# Changing an antibody Fv at its interface with an ArsR family regulator

The starting design is an antibody Fv modelled against an ArsR family transcriptional regulator from the Terrabacteria group. All structures and effects here come from computation, not experiment.

Target: MTNFKCSLDILNECIPVFEMLKDRQRQQILVHLTEKGPLTVNEIVELSDLSRPAISHHLKLLLQSDLVTFNKIGTQRIYRAVLQPSILKLQELVDSLQRDL

Starting design: VH: DVQLQESGPSLVKPSQTLSLTCSVTGDSSRYPSWSWIRKFPGNRLEYMGFVNIFGRSEYNPSLKSRISITRDTSKNQYYLDLNSVTTEDTATYYCANLNLQYWGQGTLVTVSA VL: DIVLTQSPATLSVTPGNSVSLSCRASQSIRSMLHWYQQKSHESPRLLIKYASTLESGIPSRFSGSGSGTDFTLSINSVETEDFGMYFCQQRYSKGYTFGGGTKLEIK

Structure prediction before any mutation:
């Protein structure tokens, strides 16, 4: 017998994703990473009108929410988007709401 | 859609540099990064590396000292150079976009004396 | 280095039956695993992205599952056009390594 989470629990798990995706600058970063592949911080800065500290701040938030990951080469971080786990969580929310409503 | 075609020599002598060109046609504006992959005899695949929109390349660590992947955006061409080849580099070489959705037809390169 | 081990090496099946192909990673790769098909004299074709997302244009009889280290490609009701090689690939770390492949052949 599987345990079903209630829709409120699933919604709460999605809140960090919604908080990240509502910001236009983070949206643009994610689009660049999906379209252009892995990018260094400097390369993301080149694609943006924001300062390097601002880009680094957004990347930190995206990393904490598991929307991006990175590999290191020397001291440089090379970031990439990791959207699929969040997409699956959002689908779980949709499925739960459809069942309960 | 995009079309990719590999070109270059089919025979290379040991210790020489293998040089291949990937020519991309069609609507490629949505695919700024391009990859090289090879398939050895015996059906083993190896991802070799990619070049991004800025011309920065990332390589399979097993090949880093011997491989160069470059681009000419004005010609929509992407190049593979593999230095100091041996018979173990005999393979079918493919180019593809970064996410491997579109592949060239492949070109067999044989390394022998 | 992340090693992907595919099993079985060869799988014989009568058309109409269903099969599952295994790919095991030497360390967790989360869901960052892709599946490819390669038929004789053709280039590889992307089937499944990120363990479970079906690529556009791929028949729905193909599906993928798994995360972490254990992954499965399933083919429901195998058709004659499905015979060939199947490869998994990790996209988690540098090198983007492929598994050794599984040959799907007619029984």
């Amino acid at each position: 017998m599987t345990n079903f989470k209630c829709s409120l629990d699933i919604l709460n798990e999605c809140i960090p994703v919604f908080e990240m995706l509502k910001d236009r600058q983070r949206q643009q970063i994610l689009v660049h990473l999906t379209e252009k592949g892995p990018l260094t911080v400097n390369e993301i800065v080149e694609l943006s009108d924001l300062s390097r500290p601002a880009i680094s701040h957004h990347l930190k938030l995206l990393l904490q929410s598991d929307l991006v990951t990175f590999n290191k080469i020397g001291t440089q971080r090379i970031y990439r988007a990791v959207l699929q786990p969040s997409i699956l969580k959002l689908q779980e929310l949709v499925d739960s709401l459809q069942r309960d409503l | 859609d995009v079309q990719l075609q590999e070109s270059g020599p089919s025979l290379v002598k040991p210790s020489q540099t293998l040089s291949l060109t990937c020519s991309v046609t069609g609507d490629s504006s949505r695919y700024p990064s391009w990859s090289w992959i090879r398939k050895f005899p015996g059906n083993r695949l190896e991802y070799m590396g990619f070049v991004n929109i800025f011309g920065r390349s990332e390589y399979n660590p097993s090949l880093k000292s011997r491989i160069s992947i470059t681009r000419d955006t004005s010609k929509n061409q992407y190049y593979l150079d593999l230095n100091s080849v041996t018979t173990e580099d005999t393979a079918t070489y493919y180019c593809a976009n970064l996410n491997l959705q579109y592949w060239g037809q492949g070109t067999l390169v044989t390394v022998s004396a | 280095d992340i090693v992907l081990t595919q099993s079985p090496a060869t799988l014989s099946v009568t058309p109409g039956n269903s099969v599952s192909l295994s790919c095991r990673a030497s360390q967790s790769i989360r869901s960052m695993l892709h599946w490819y098909q390669q038929k004789s004299h053709e280039s590889p074709r992307l089937l499944i992205k990120y363990a479970s997302t079906l690529e556009s244009g791929i028949p729905s009889r193909f599906s993928g599952s798994g995360s972490g280290t254990d992954f499965t490609l399933s083919i429901n009701s195998v058709e004659t056009e499905d015979f060939g090689m199947y490869f998994c690939q990790q996209r988690y770390s540098k090198g983007y390594t492929f598994g050794g492949g599984t040959k799907l052949e007619i029984k």

Numbering is sequential along each chain, not an antibody scheme. Heavy CDR-H1 meets target Glu35 and Lys36, while CDR-H2 spreads over target Pro38, Ile78 and the helix carrying Glu43, Glu46 and Leu47. The light chain reaches target Arg80, Val82 and Gln84. Each variant is compared with its parent, the best design up to that point.

## Around target Glu43

When heavy asparagine 52 to arginine, heavy arginine 56 to valine and light tyrosine 50 to serine are introduced, the predicted complex is much weaker. In the parent, Asn52 hydrogen-bonds to target Glu43, Arg56 forms a salt bridge with it, and light Tyr50 rests on target Gln84. The variant cannot be placed reliably. Disturbing both partners of Glu43 is a plausible cause, though no change is isolated.

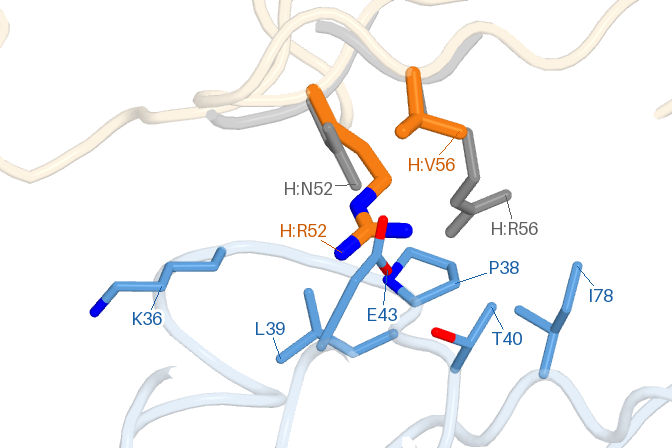
Heavy asparagine 52 to arginine and arginine 56 to valine, overlaid on the parent's pose near target Pro38 and Glu43, with old side chains gray, new ones orange and target residues blue. The close-ups each come from a single predicted structure, whose polar contacts are dashed; the text follows the consensus of the predictions, so the two can differ.

## Light CDR-L1 and CDR-L3

When introduced into this binder, light arginine 30 to lysine, tyrosine 92 to isoleucine and serine 93 to glycine improve predicted binding. All three new residues only graze the target, and position 92 loses its backbone hydrogen bond to target Arg80. Heavy Phe54 gains contact with target Leu39, so smaller side chains may let the Fv settle differently. This variant becomes the parent.

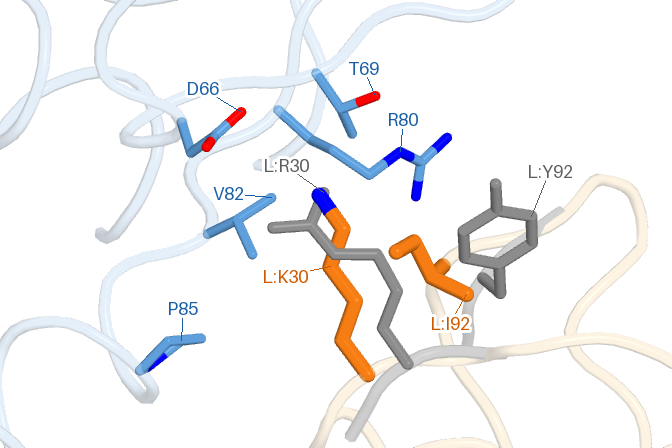
Light arginine 30 to lysine and tyrosine 92 to isoleucine, near target Thr69, Arg80 and Val82.

What light arginine 91 to serine with glycine 93 to serine produces is essentially unaltered predicted binding. Both positions are marginal to the interface before and after, which may explain the tolerance. Light Ile92 gains a backbone hydrogen bond to target Arg80 without evident benefit, and the parent stays.

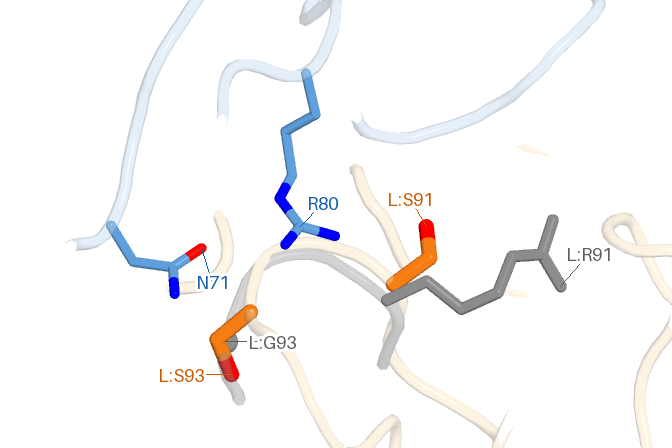
Light arginine 91 to serine and glycine 93 to serine, beside target Asn71 and Arg80.

Versus the parent, the light tyrosine 96 to isoleucine variant is predicted to bind about equally well. Tyr96 hydrogen-bonds to target Arg80, whereas isoleucine makes no lasting contact. Either that bond is worth little or a new contact between heavy Leu98 and target Gly37 compensates. Tyr96 stays.

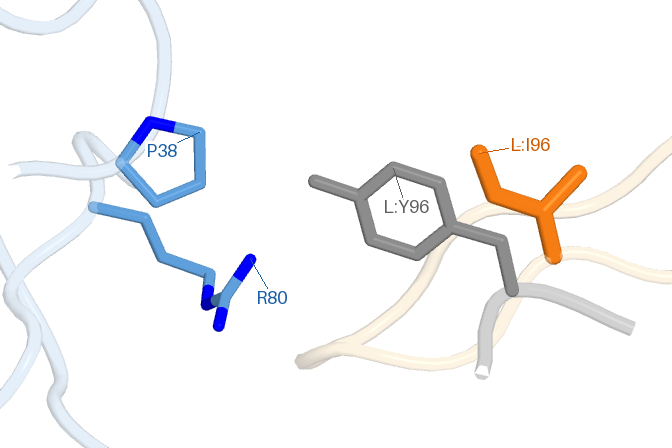
Light tyrosine 96 to isoleucine, near target Pro38 and Arg80.

When light glycine 93 to isoleucine is introduced, the modelled complex is about as tight as before. Glycine brushes target Asn71, while isoleucine finds no consistent partner, and heavy Phe54 loses target Leu39. Position 93 seems too peripheral for extra bulk to help, and glycine is retained.

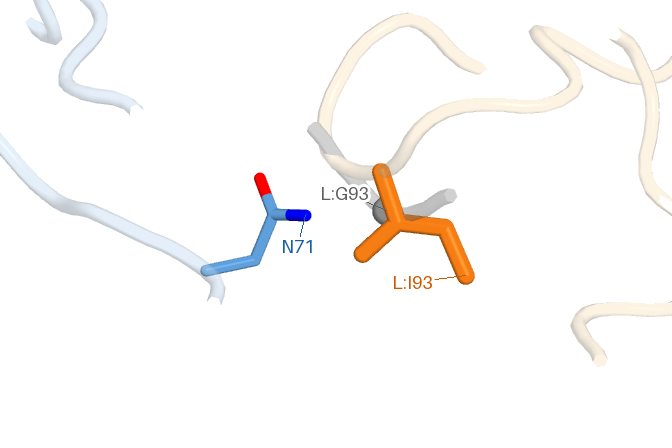
Light glycine 93 to isoleucine, near target Asn71.

## Heavy CDR-H2 and light CDR-L2

When introduced together, heavy phenylalanine 54 to isoleucine and light glutamate 55 to leucine severely impair predicted binding. No dependable pose emerges. Phe54 lies against target Leu39, Glu43, Glu46 and Leu47 in the parent, while light Glu55 has no regular target contact. I suspect that branched isoleucine cannot replace the flat ring, although the light change could contribute.

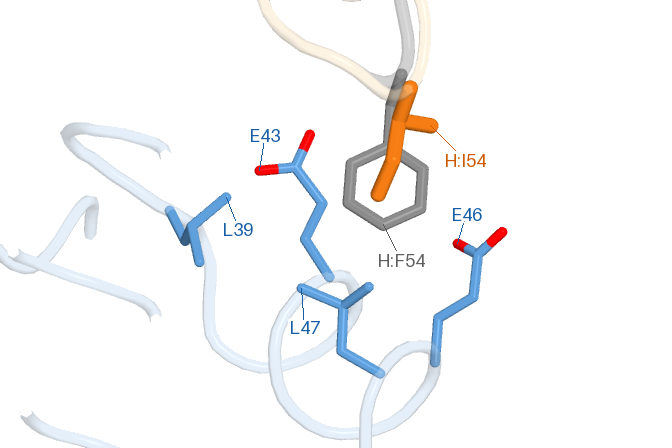
Heavy phenylalanine 54 to isoleucine, among target Leu39, Glu43, Glu46 and Leu47.

What light tyrosine 50 to asparagine yields is much the same predicted binding. Asparagine still sits against target Gln84 and makes a backbone hydrogen bond with it, so an aromatic ring appears unnecessary here. The parent keeps Tyr50.

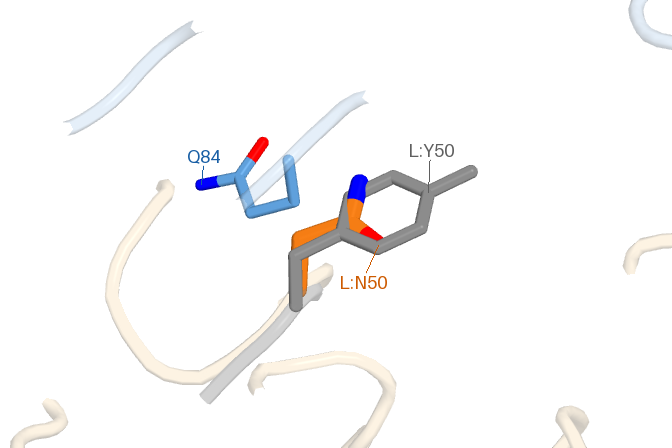
Light tyrosine 50 to asparagine, beside target Gln84.

Against the parent, the variant with light serine 52 to phenylalanine and threonine 53 to asparagine is predicted to be the stronger binder. Serine hardly reaches target Leu88, but phenylalanine packs against it, and light Ile92 gains contact with target Val82. Position 53 gives up its hydrogen bond to target Gln84. Covering a leucine with a hydrophobic ring could explain the gain, but the changes are not separated. Both carry forward.

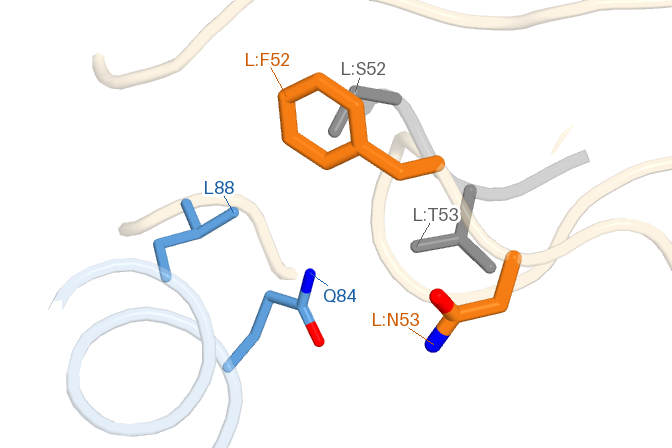
Light serine 52 to phenylalanine and threonine 53 to asparagine, by target Gln84 and Leu88.

## Heavy CDR-H1 and light CDR-L3

When heavy proline 32 to methionine, light lysine 94 to tyrosine and light tyrosine 96 to valine are introduced, the computed complex is far weaker. Met32 keeps proline's contact with target Lys36. Tyr94 extends beyond lysine's partner, target Asn71, to Pro38, Ile78 and Arg80, while Val96 loses the Arg80 hydrogen bond, as isoleucine did harmlessly. Light Ser31 and Ile92 lose target Gln84 and Val82, respectively. The contacts single out no cause, but gaining some locally clearly guarantees nothing.

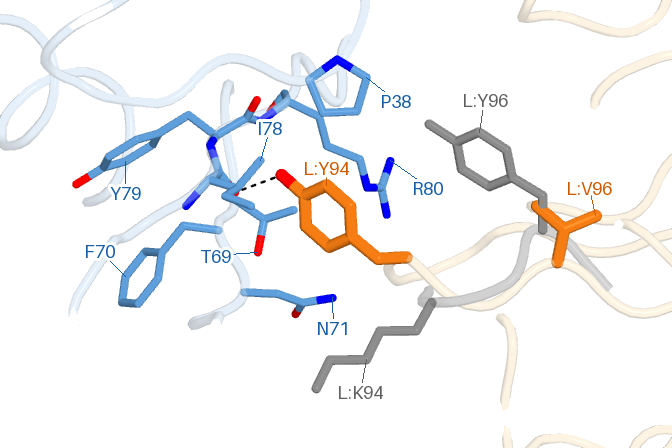
Light lysine 94 to tyrosine and tyrosine 96 to valine, near target Pro38, Asn71, Ile78 and Arg80.

When introduced into this binder, heavy serine 33 to threonine improves modelled binding. The hydrogen bond to the backbone of target Lys36 survives, heavy Leu98 gains target Gly37, and heavy Phe54 regains target Leu39. Threonine keeps the hydroxyl and adds a methyl group, which may steady the loop and its neighbours. This is the new parent.

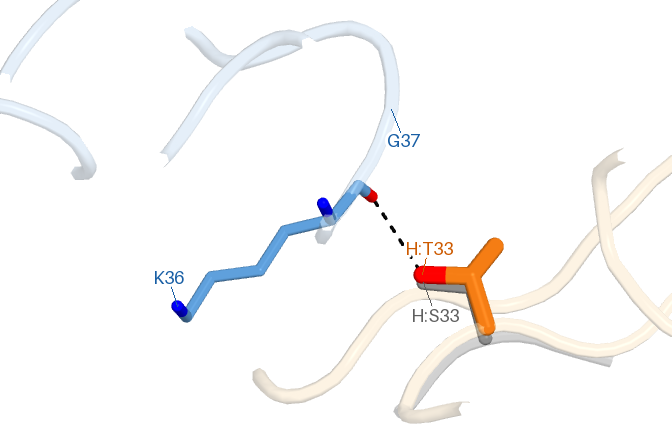
Heavy serine 33 to threonine, beside target Lys36 and Gly37.

## Heavy CDR-H2 and its surroundings

What heavy phenylalanine 54 to tyrosine, light asparagine 53 to glutamine and light tyrosine 96 to phenylalanine produce is much weaker predicted binding. Tyr54 keeps target Glu43 and Leu47 but loses Leu39 and Glu46. Gln53, like asparagine, only skims target Gln84, and Phe96 cannot hydrogen-bond to target Arg80. This variant alone cannot apportion the loss.

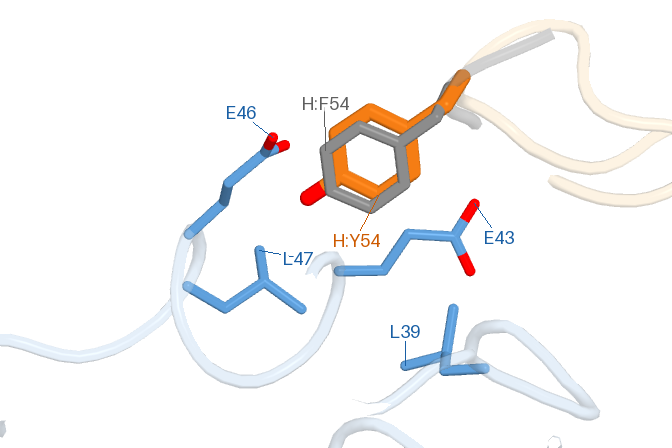
Heavy phenylalanine 54 to tyrosine, with target Leu39, Glu43, Glu46 and Leu47.

Versus the parent, the variant with only heavy phenylalanine 54 to tyrosine is predicted to be a far weaker binder. The same ring contacts disappear, as does heavy Leu98's contact with target Gly37. One hydroxyl is therefore enough for a large loss, perhaps because a snug site cannot accommodate it without shifting the ring.

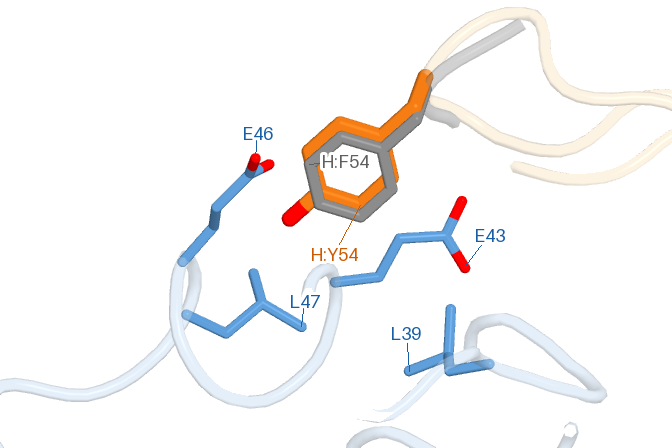
Heavy phenylalanine 54 to tyrosine, beside target Leu39, Glu43, Glu46 and Leu47.

When heavy threonine 33 to alanine, isoleucine 53 to aspartate and glutamate 58 to asparagine are introduced, the predicted complex is much weaker. Its pose becomes uncertain. In the parent, Thr33 and Ile53 engage target Lys36, while Glu58 lies against target Ile73 and Ile78 and forms a salt bridge with Arg80. Losing the hydroxyl, the hydrophobic contact or the charge pair could each matter.

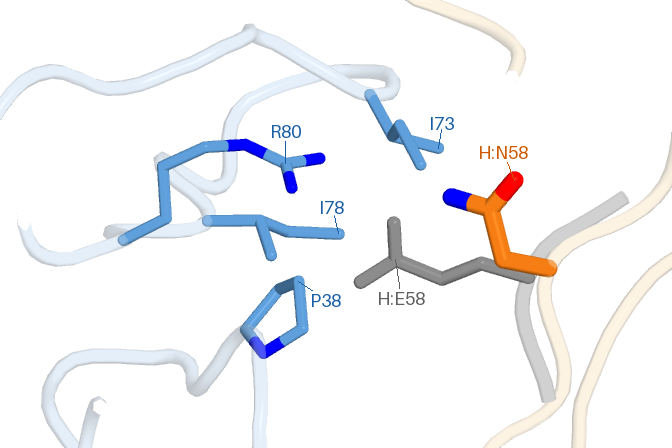
Heavy glutamate 58 to asparagine, near target Ile73, Ile78 and Arg80.

When introduced together, heavy phenylalanine 54 to tyrosine and light phenylalanine 52 to glutamate impair predicted binding. Tyr54 again loses target Leu39 and Glu46. Light Glu52 still contacts target Leu88, and light Asn53 gains a hydrogen bond to target Gln84. The drop is milder than with Tyr54 alone, which cautions against assuming that Leu88 requires an aromatic partner.

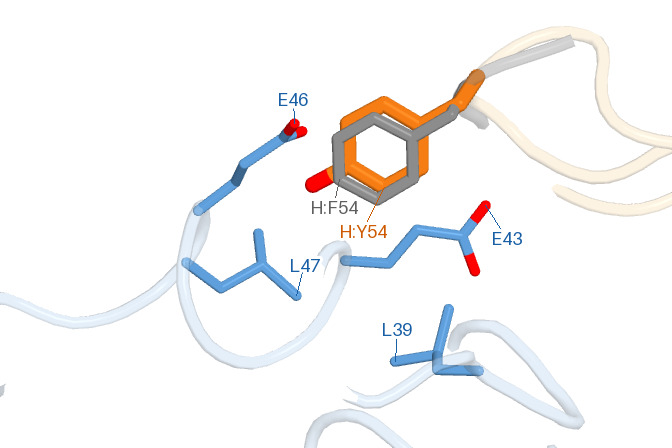
Heavy phenylalanine 54 to tyrosine, among target Leu39, Glu43, Glu46 and Leu47.

What heavy asparagine 52 to serine produces is far weaker predicted binding. No trustworthy pose remains. Serine may be too short to reproduce asparagine's hydrogen bond to target Glu43. Since the variant containing the longer arginine also fares badly, precise geometry seems to count here.

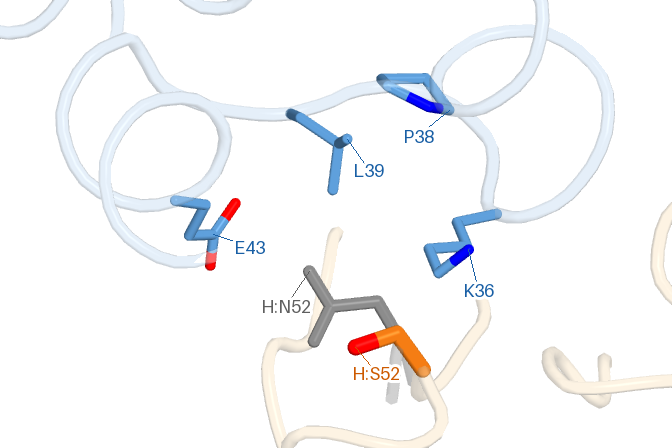
Heavy asparagine 52 to serine, overlaid on the parent's pose near target Lys36, Pro38 and Glu43.

## The whole interface

The best design overall is the heavy Thr33 variant, which also carries light Lys30, Phe52, Asn53, Ile92 and Gly93. It has a confidently modelled interface and is predicted to bind far better than the start.

Final design: VH: DVQLQESGPSLVKPSQTLSLTCSVTGDSSRYPTWSWIRKFPGNRLEYMGFVNIFGRSEYNPSLKSRISITRDTSKNQYYLDLNSVTTEDTATYYCANLNLQYWGQGTLVTVSA VL: DIVLTQSPATLSVTPGNSVSLSCRASQSIKSMLHWYQQKSHESPRLLIKYAFNLESGIPSRFSGSGSGTDFTLSINSVETEDFGMYFCQQRIGKGYTFGGGTKLEIK

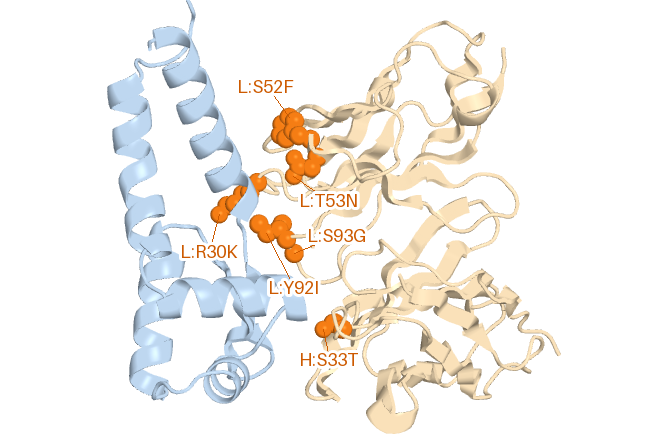
The final complex, with the target pale blue, the binder pale orange and side chains that differ from the start as orange spheres.

The predictions favor a closely fitted heavy chain: asparagine at 52 for target Glu43, phenylalanine at 54 for the Leu39 and Leu47 patch, and threonine at 33 for the Lys36 backbone. They also support keeping heavy Arg56 and Glu58 opposite target Glu43 and Arg80, and heavy Ile53 against Lys36, though these are only changed in groups.

The light chain looks more permissive, tolerating substitutions at 50, 91, 93 and 96. Its favored combination puts Lys30 and Ile92 against target Val82 and Phe52 against Leu88. Above all, the predictions argue against shortening heavy Asn52, adding a hydroxyl to heavy Phe54, or assuming that an extra contact means a better design.